Researcher: The target is a putative nucleotidyltransferase substrate binding domain-containing protein from Meiothermus, possibly just one domain of it: MARSALVWTPPLGLLGRIHWEDGRVNLKKGGIAAIVGLARVYALEAGSLARPTLERLRAATQARLLPPGEAEDLSEAFLFLSQLRLRHQLTALLRNQTLSNRVAQAALSPREQQMLRQVFLLIRRAQHNLAARFRLQA

The starting design is a 64-residue minibinder: EAKLSKKEVKELLKELKEGIKERIEALESGVFKNEESKKFKKLNRKIVESILEILKALKKAKKS

Predicted starting complex, target first:
Amino acid sequence: MARSALVWTPPLGLLGRIHWEDGRVNLKKGGIAAIVGLARVYALEAGSLARPTLERLRAATQARLLPPGEAEDLSEAFLFLSQLRLRHQLTALLRNQTLSNRVAQAALSPREQQMLRQVFLLIRRAQHNLAARFRLQA
Amino acid sequence: EAKLSKKEVKELLKELKEGIKERIEALESGVFKNEESKKFKKLNRKIVESILEILKALKKAKKS
């Protein structure tokens, strides 16, 4: 089950820039799902019965499996991605468009794009840290 | 290009409520004092405001 946190890596190319596919990026597979998987693995290792992602990250900190700073950053990143995904899906609803987890670059402000890049870099680092801790290939 | 069902709208609203609840719990715990986290919080607040405006517009559109 630890490998489930590593299934979806963030969509980053060379030099750590977002790799836009047809001008879009998937917020779920390399973003939200990655953080959910990381939190689940750490919570299980901590012996926690917590189910909400943020409670799982807190449990990992309490068990000294995850530094408090990393847990804080992952928690805020989870909220950021979830809220971007929700905004995107609700906008598609309003416009009678098909729901998708892929968000167009043009639909994000420059500040949001900058933060999204930082979020993906954070996730990649967290996946590497988890892989190293549990001796898994990332 | 199909209109979303009432069920799909309810699920999206549930995701919003859960996200807000998780954010409030994280803030109340006092765990997040990182300066980078402050920037996340500011941007996230603006995104939530945008979500609420879209929800308002969706409620109007559901009448059609």
């Amino acid at each position: 089950m630890a490998r489930s946190a590593l299934v979806w890596t963030p969509p980053l190319g060379l030099l750590g820039r977002i790799h836009w596919e047809d001008g879009r990026v998937n917020l779920k597979k390399g973003g939200i799902a990655a953080i959910v998987g990381l939190a689940r693995v750490y919570a299980l290792e901590a012996g926690s019965l917590a189910r909400p992602t943020l409670e799982r990250l807190r449990a990992a900190t309490q068990a000294r499996l995850l530094p408090p700073g990393e847990a804080e950053d992952l928690s805020e990143a989870f909220l950021f991605l979830s809220q971007l995904r929700l905004r995107h899906q609700l906008t598609a609803l309003l416009r009678n468009q098909t729901l998708s987890n892929r968000v167009a670059q043009a639909a994000l402000s420059p500040r949001e794009q900058q933060m999204l890049r930082q979020v993906f870099l954070l996730i990649r680092r967290a996946q590497h840290n988890l892989a190293a801790r549990f001796r898994l290939q990332a | 290009e199909a209109k979303l069902s009432k069920k799909e709208v309810k699920e999206l609203l549930k995701e919003l409520k859960e996200g807000i609840k998780e954010r409030i719990e994280a803030l109340e715990s006092g765990v997040f004092k990182n300066e980078e986290s402050k920037k996340f919080k500011k941007l996230n607040r603006k995104i939530v405001e945008s979500i609420l405006e879209i929800l308002k517009a969706l409620k109007k559109a559901k009448k059609s």

Which site are we discussing?

Modeller: A mostly helical surface, centred on the target's Glu72 to Leu94 and flanked by Leu54, Arg58 and Arg111 to Val119. Every structure and outcome here comes from computation, not measurement. The starting design has no reliably predicted pose.

Researcher: What happens with Glu1 to Tyr and Leu4 to Gln in the binder?

Modeller: Predicted binding is essentially unchanged. Both sit in the binder's opening loop, and the model still cannot settle on a pose. The starting design remains the current lead.

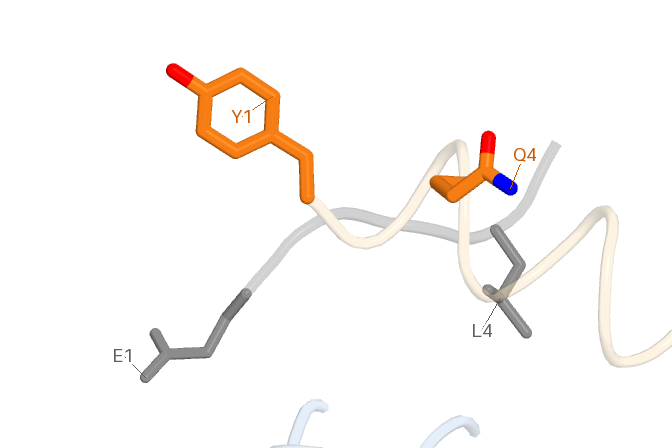
Glu1 to Tyr and Leu4 to Gln, with no target residue near enough to draw; close-ups show old side chains in gray, new ones in orange and target residues in blue. Dashes in these pictures mark polar contacts in a single prediction; the discussion ignores those that don't recur across predictions.

Researcher: And Glu22 to Phe with Phe32 to His?

Modeller: Affinity is expected to stay about the same. Phe22, in the binder's first helix, lies against the target's Leu54, Ser75 and Leu79, while His32, in the connecting loop, hydrogen bonds to the target's Glu72. These plausible contacts bring no clear gain, so neither edit is kept.

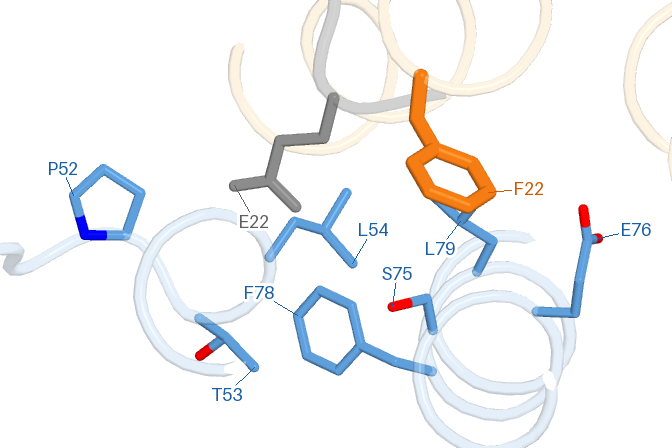
Glu22 to Phe, with target residues including Leu54, Ser75 and Leu79.

Researcher: What about Leu43 to Ser, in the second helix?

Modeller: It is predicted to weaken binding. Serine removes hydrophobic surface and favors helices less than leucine does, but without a dependable pose either explanation is a guess.

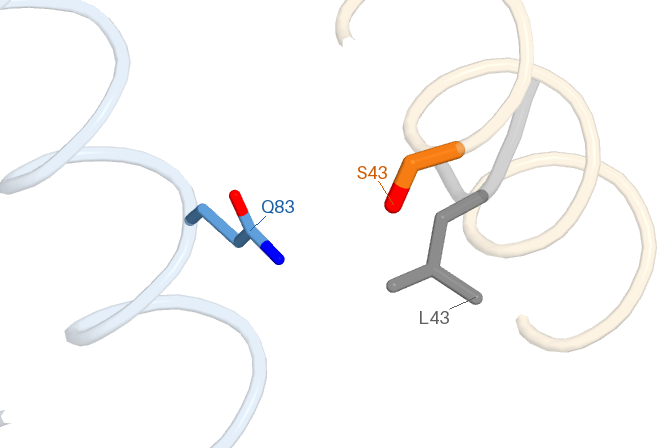
Leu43 to Ser, with the target's Gln83.

Researcher: Suppose we combine Lys3 to Thr, in the opening loop, with Leu43 to Val?

Modeller: That variant is about as likely to bind as the current lead, by the model, and is not kept. The pose remains uncertain. Valine also suits helices poorly, so serine's polarity may be the bigger problem, though the second edit clouds the comparison.

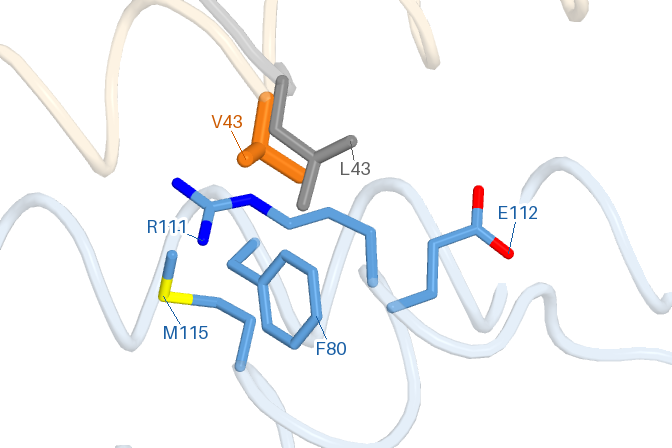
Leu43 to Val, with the target's Phe80, Arg111, Glu112 and Met115.

Researcher: How does Ser29 to Tyr fare?

Modeller: It is expected to reduce affinity. It puts a large ring at the end of the binder's first helix, but there are no trustworthy contacts to explain the loss.

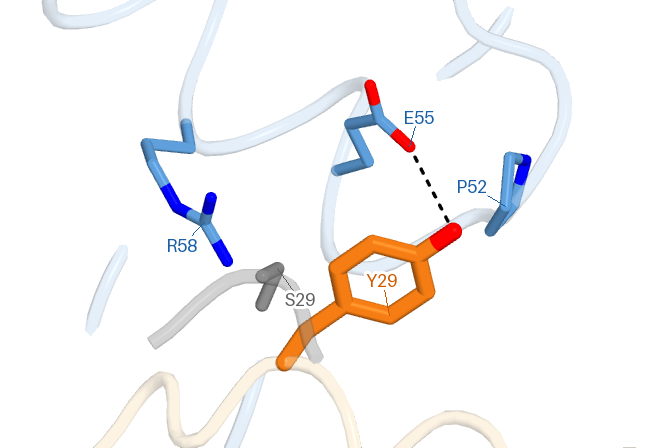
Ser29 to Tyr, with the target's Pro52, Glu55 and Arg58.

Researcher: And Val48 to Phe with Ala57 to Glu, both in the second helix?

Modeller: This variant is predicted to bind far better, and becomes the current lead. A well-defined pose appears, with both binder helices on the target. Phe48 hydrogen bonds to the target's Gln83 through its backbone, and Glu57 rests against the target's Leu94. Those modest contacts hardly explain so large a gain. The edits may stabilize the binder's docking shape, but neither can be credited alone.

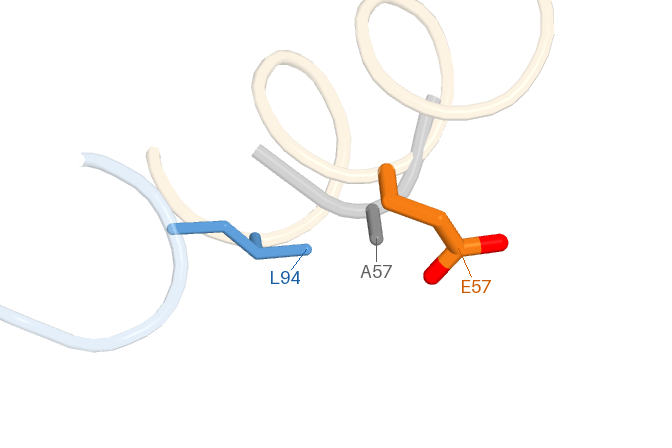
Ala57 to Glu, with the target's Leu94.

Researcher: From there, what do Phe40 to Ala and Asn44 to Leu do?

Modeller: They are predicted to diminish binding sharply, and the pose becomes uncertain again. In the current lead, Phe40 nestles among the target's Glu76, Ala77, Phe80, Met115 and Val119. One helical turn away, Asn44 hydrogen bonds to the target's Glu76 and Gln83 and touches Leu79 and Phe80. Alanine cannot fill the ring's space, and leucine's side chain cannot hydrogen bond, so either could be responsible.

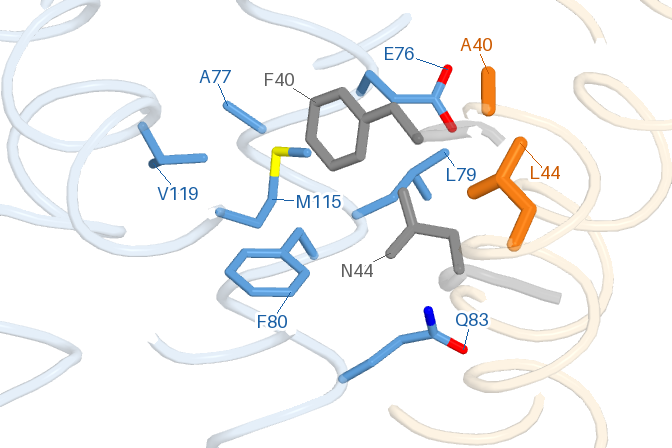
Phe40 to Ala and Asn44 to Leu, with target residues including Glu76, Phe80, Gln83 and Met115.

Researcher: What about Asn44 to Phe by itself?

Modeller: It is predicted to bind much worse. The ring touches the target's Glu76, Leu79 and Phe80, and the backbone bond to Gln83 survives, but the amide's hydrogen bonds disappear. Farther away, the binder's Leu4 loses contact with the target's Leu86 and Gln89. I infer that this spot needs a compact polar group despite its greasy neighbors.

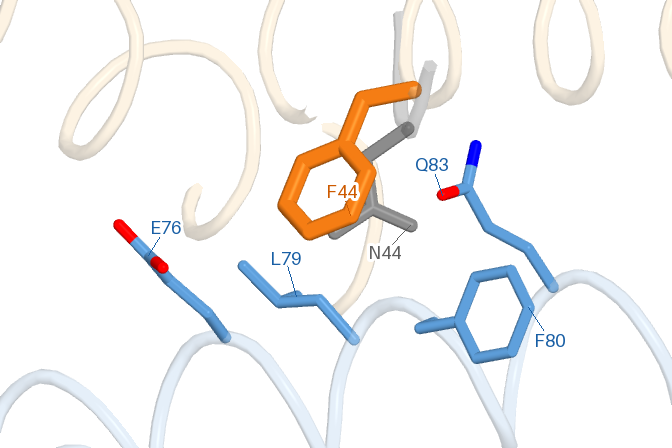
Asn44 to Phe, with the target's Glu76, Leu79, Phe80 and Gln83.

Researcher: And Ala2 to Tyr?

Modeller: It is expected to reduce affinity greatly. Ala2 only grazes the target's Lys28, Arg85, Gln89 and Asn101, and tyrosine merely brushes Leu99. Meanwhile the binder's Leu4 loses its hold on the target's Arg85, Leu86 and Gln89, suggesting that the bulky ring displaces the opening loop.

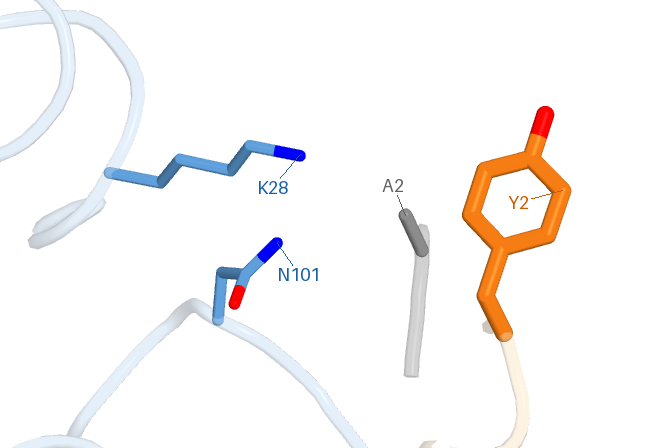
Ala2 to Tyr, with the target's Lys28 and Asn101.

Researcher: What comes of Leu4 to Thr with Leu58 to Phe?

Modeller: The variant is far less likely to bind, by the model. Leu4 sits against the target's Arg85, Leu86 and Gln89, whereas the shorter threonine makes no lasting contact. In the second helix, Leu58 meets the target's Leu90, Leu93 and Leu94, and phenylalanine keeps only the latter two. Leucine seems to fit both places better, though the costs cannot be separated.

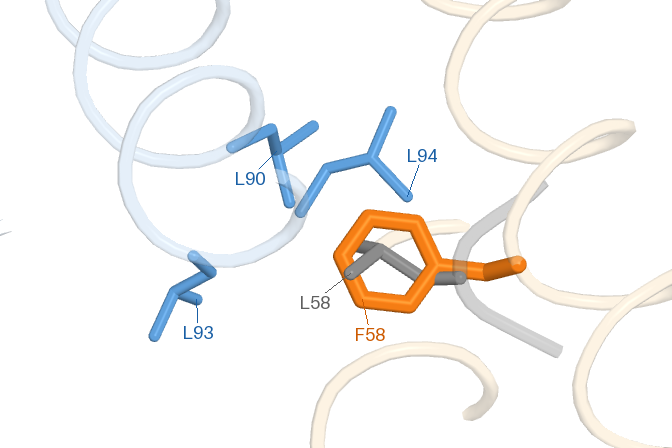
Leu58 to Phe, with the target's Leu90, Leu93 and Leu94.

Researcher: How about Leu16 to Asn with Phe32 to Leu?

Modeller: The pair is predicted to weaken binding substantially. Leu16, in the first helix, contacts the target's Leu79 and Gln83; asparagine touches Leu86 instead as the binder shifts. Leu32 keeps phenylalanine's contact with the target's Glu72 and adds Glu76. Making a hydrophobic interface position polar is a plausible cause, but either edit may contribute.

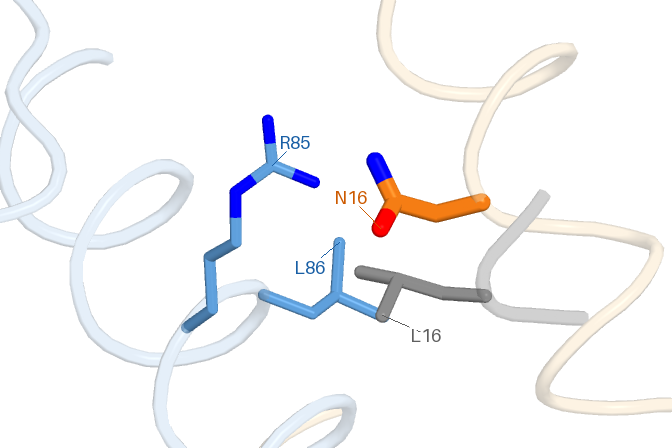
Leu16 to Asn, with the target's Arg85 and Leu86.

Researcher: And Glu1 to Asn?

Modeller: It is predicted to boost binding, and this variant becomes the current lead. Glu1 only skims the target's Leu99, and asparagine has no consistent partner. The edit removes a negative charge from the binder's tip, but the contacts do not explain the gain.

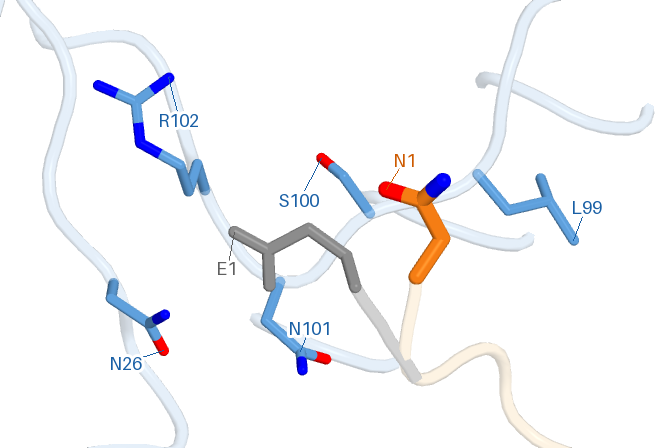
Glu1 to Asn, with target residues including Leu99, Asn101 and Arg102.

Researcher: What does Ser29 to Arg with Asn44 to Phe do?

Modeller: That variant is predicted to bind far worse. Neither serine nor arginine at 29 engages the target steadily. Phe44 again forfeits the side-chain hydrogen bonds to the target's Glu76 and Gln83, and the binder's Ala2, Leu4 and Leu12 lose contacts too, much as Leu4 does with Phe44 alone.

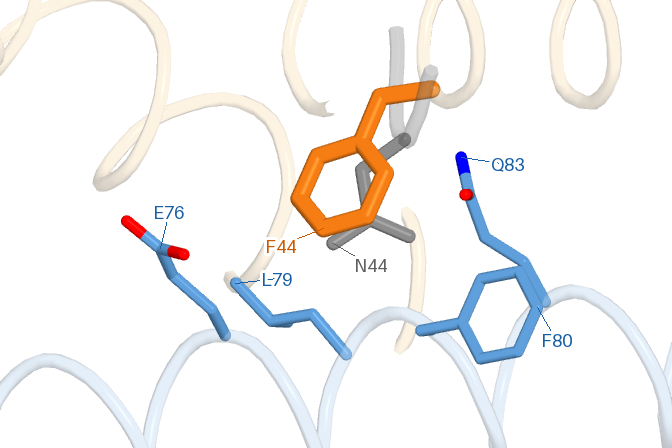
Asn44 to Phe, with the target's Glu76, Leu79, Phe80 and Gln83.

Researcher: And Ser29 to Arg alone?

Modeller: It is expected to reduce affinity, though less than the pair. Arg29 still finds no stable partner, while the binder's Phe40 slips off the target's Ala77. Since tyrosine is also unfavorable here, a small residue may suit this helix end, but the effect appears indirect.

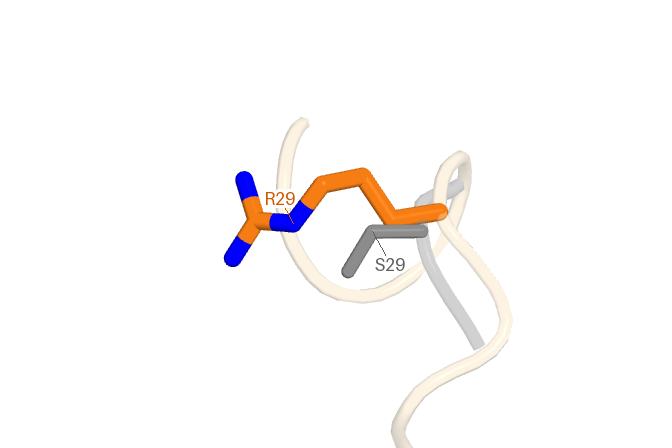
Ser29 to Arg, with no target residue near enough to draw.

Researcher: What about Gly19 to Tyr with Phe40 to Arg?

Modeller: Together they are predicted to diminish binding severely. Gly19, in the first helix, makes only glancing contact with the target's Leu54 and Leu79; tyrosine leans on Leu79 and hydrogen bonds to Glu76. Arg40 forms a salt bridge with the target's Glu76 and keeps Met115, but gives up Ala77, Phe80 and Val119. The new polar bonds probably cannot replace that packing, and tyrosine may also crowd the interface.

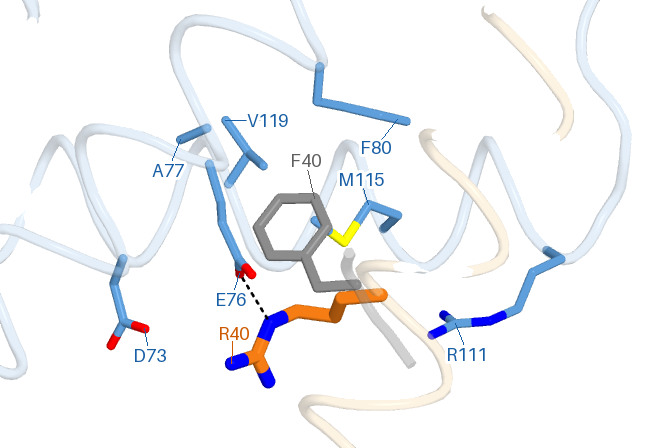
Phe40 to Arg, with target residues including Glu76, Phe80, Met115 and Val119.

Researcher: And Asn44 to Phe with Ile54 to Glu?

Modeller: This variant is much less likely to bind, by the model, and has no reliable pose. Besides removing Asn44's amide, it replaces a second-helix isoleucine that lies against the target's Arg87 and Leu90. Glutamate could in principle pair with the arginine, but suits the leucine poorly. Its own share of the loss is unknown.

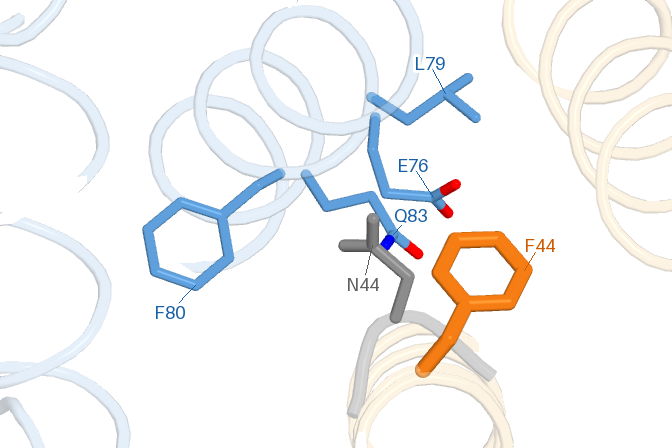
Asn44 to Phe, with the target's Glu76, Leu79, Phe80 and Gln83.

Researcher: What does Asn44 to Phe do alone, now that the current lead carries Asn1?

Modeller: It is again predicted to weaken binding greatly. The same hydrogen bonds vanish, and the binder's Ala2, Leu4 and Leu12 lose contacts with the target's Arg85, Leu86 and Ser82, respectively. A new contact between the binder's Ile20 and the target's Gln83 evidently does not compensate.

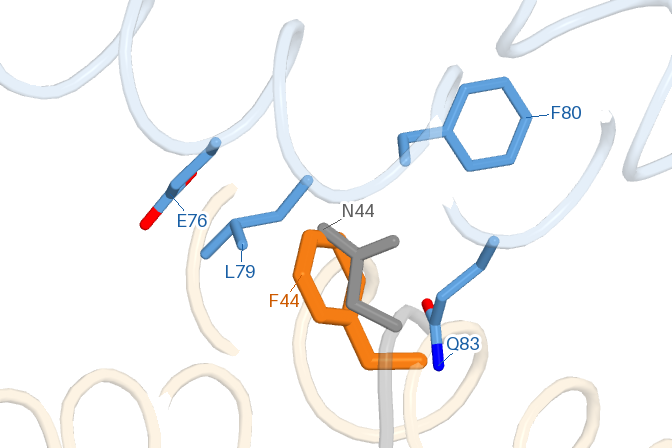
Asn44 to Phe, with the target's Glu76, Leu79, Phe80 and Gln83.

Researcher: Which design is best overall?

Modeller: The one carrying Glu1 to Asn, Val48 to Phe and Ala57 to Glu. It has a confidently modelled interface and is predicted to bind far better than the start: NAKLSKKEVKELLKELKEGIKERIEALESGVFKNEESKKFKKLNRKIFESILEILKELKKAKKS

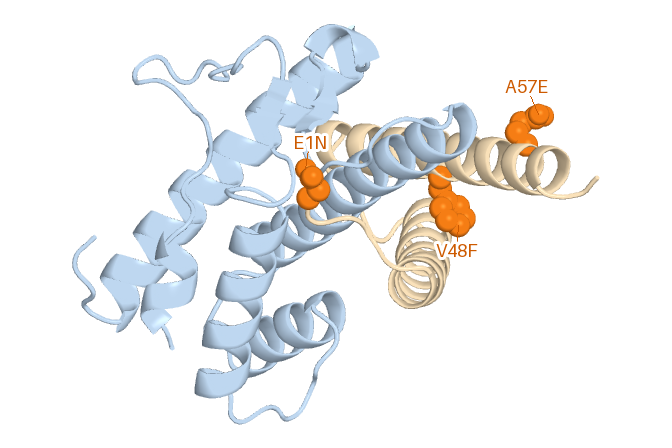
The final complex, with the target pale blue, the binder pale orange and side chains that differ from the start as orange spheres.

Researcher: So what does this target want from a binder?

Modeller: The predictions favor a hydrophobic face around a polar center. The best-supported requirement is the binder's Asn44, hydrogen bonding to the target's Glu76 and Gln83. Beside it, Phe40 and Leu43 cover the patch around the target's Phe80 and Met115. The binder's Leu4, Leu16, Ile54 and Leu58 extend the packing along the target's helix from Leu79 to Leu94, though the evidence for these and Phe40 comes from paired edits. In the final model, the binder's Arg23 and Lys41 also pair with the target's Glu72 and Glu76, and the binder's Glu22 with the target's Arg58.

The predictions also favor keeping the binder's Phe48 and Glu57 together, along with Asn1. They argue against bulk at binder positions 2 and 29, a ring at 44, and trading hydrophobic packing for polar or charged side chains, even when a new salt bridge forms.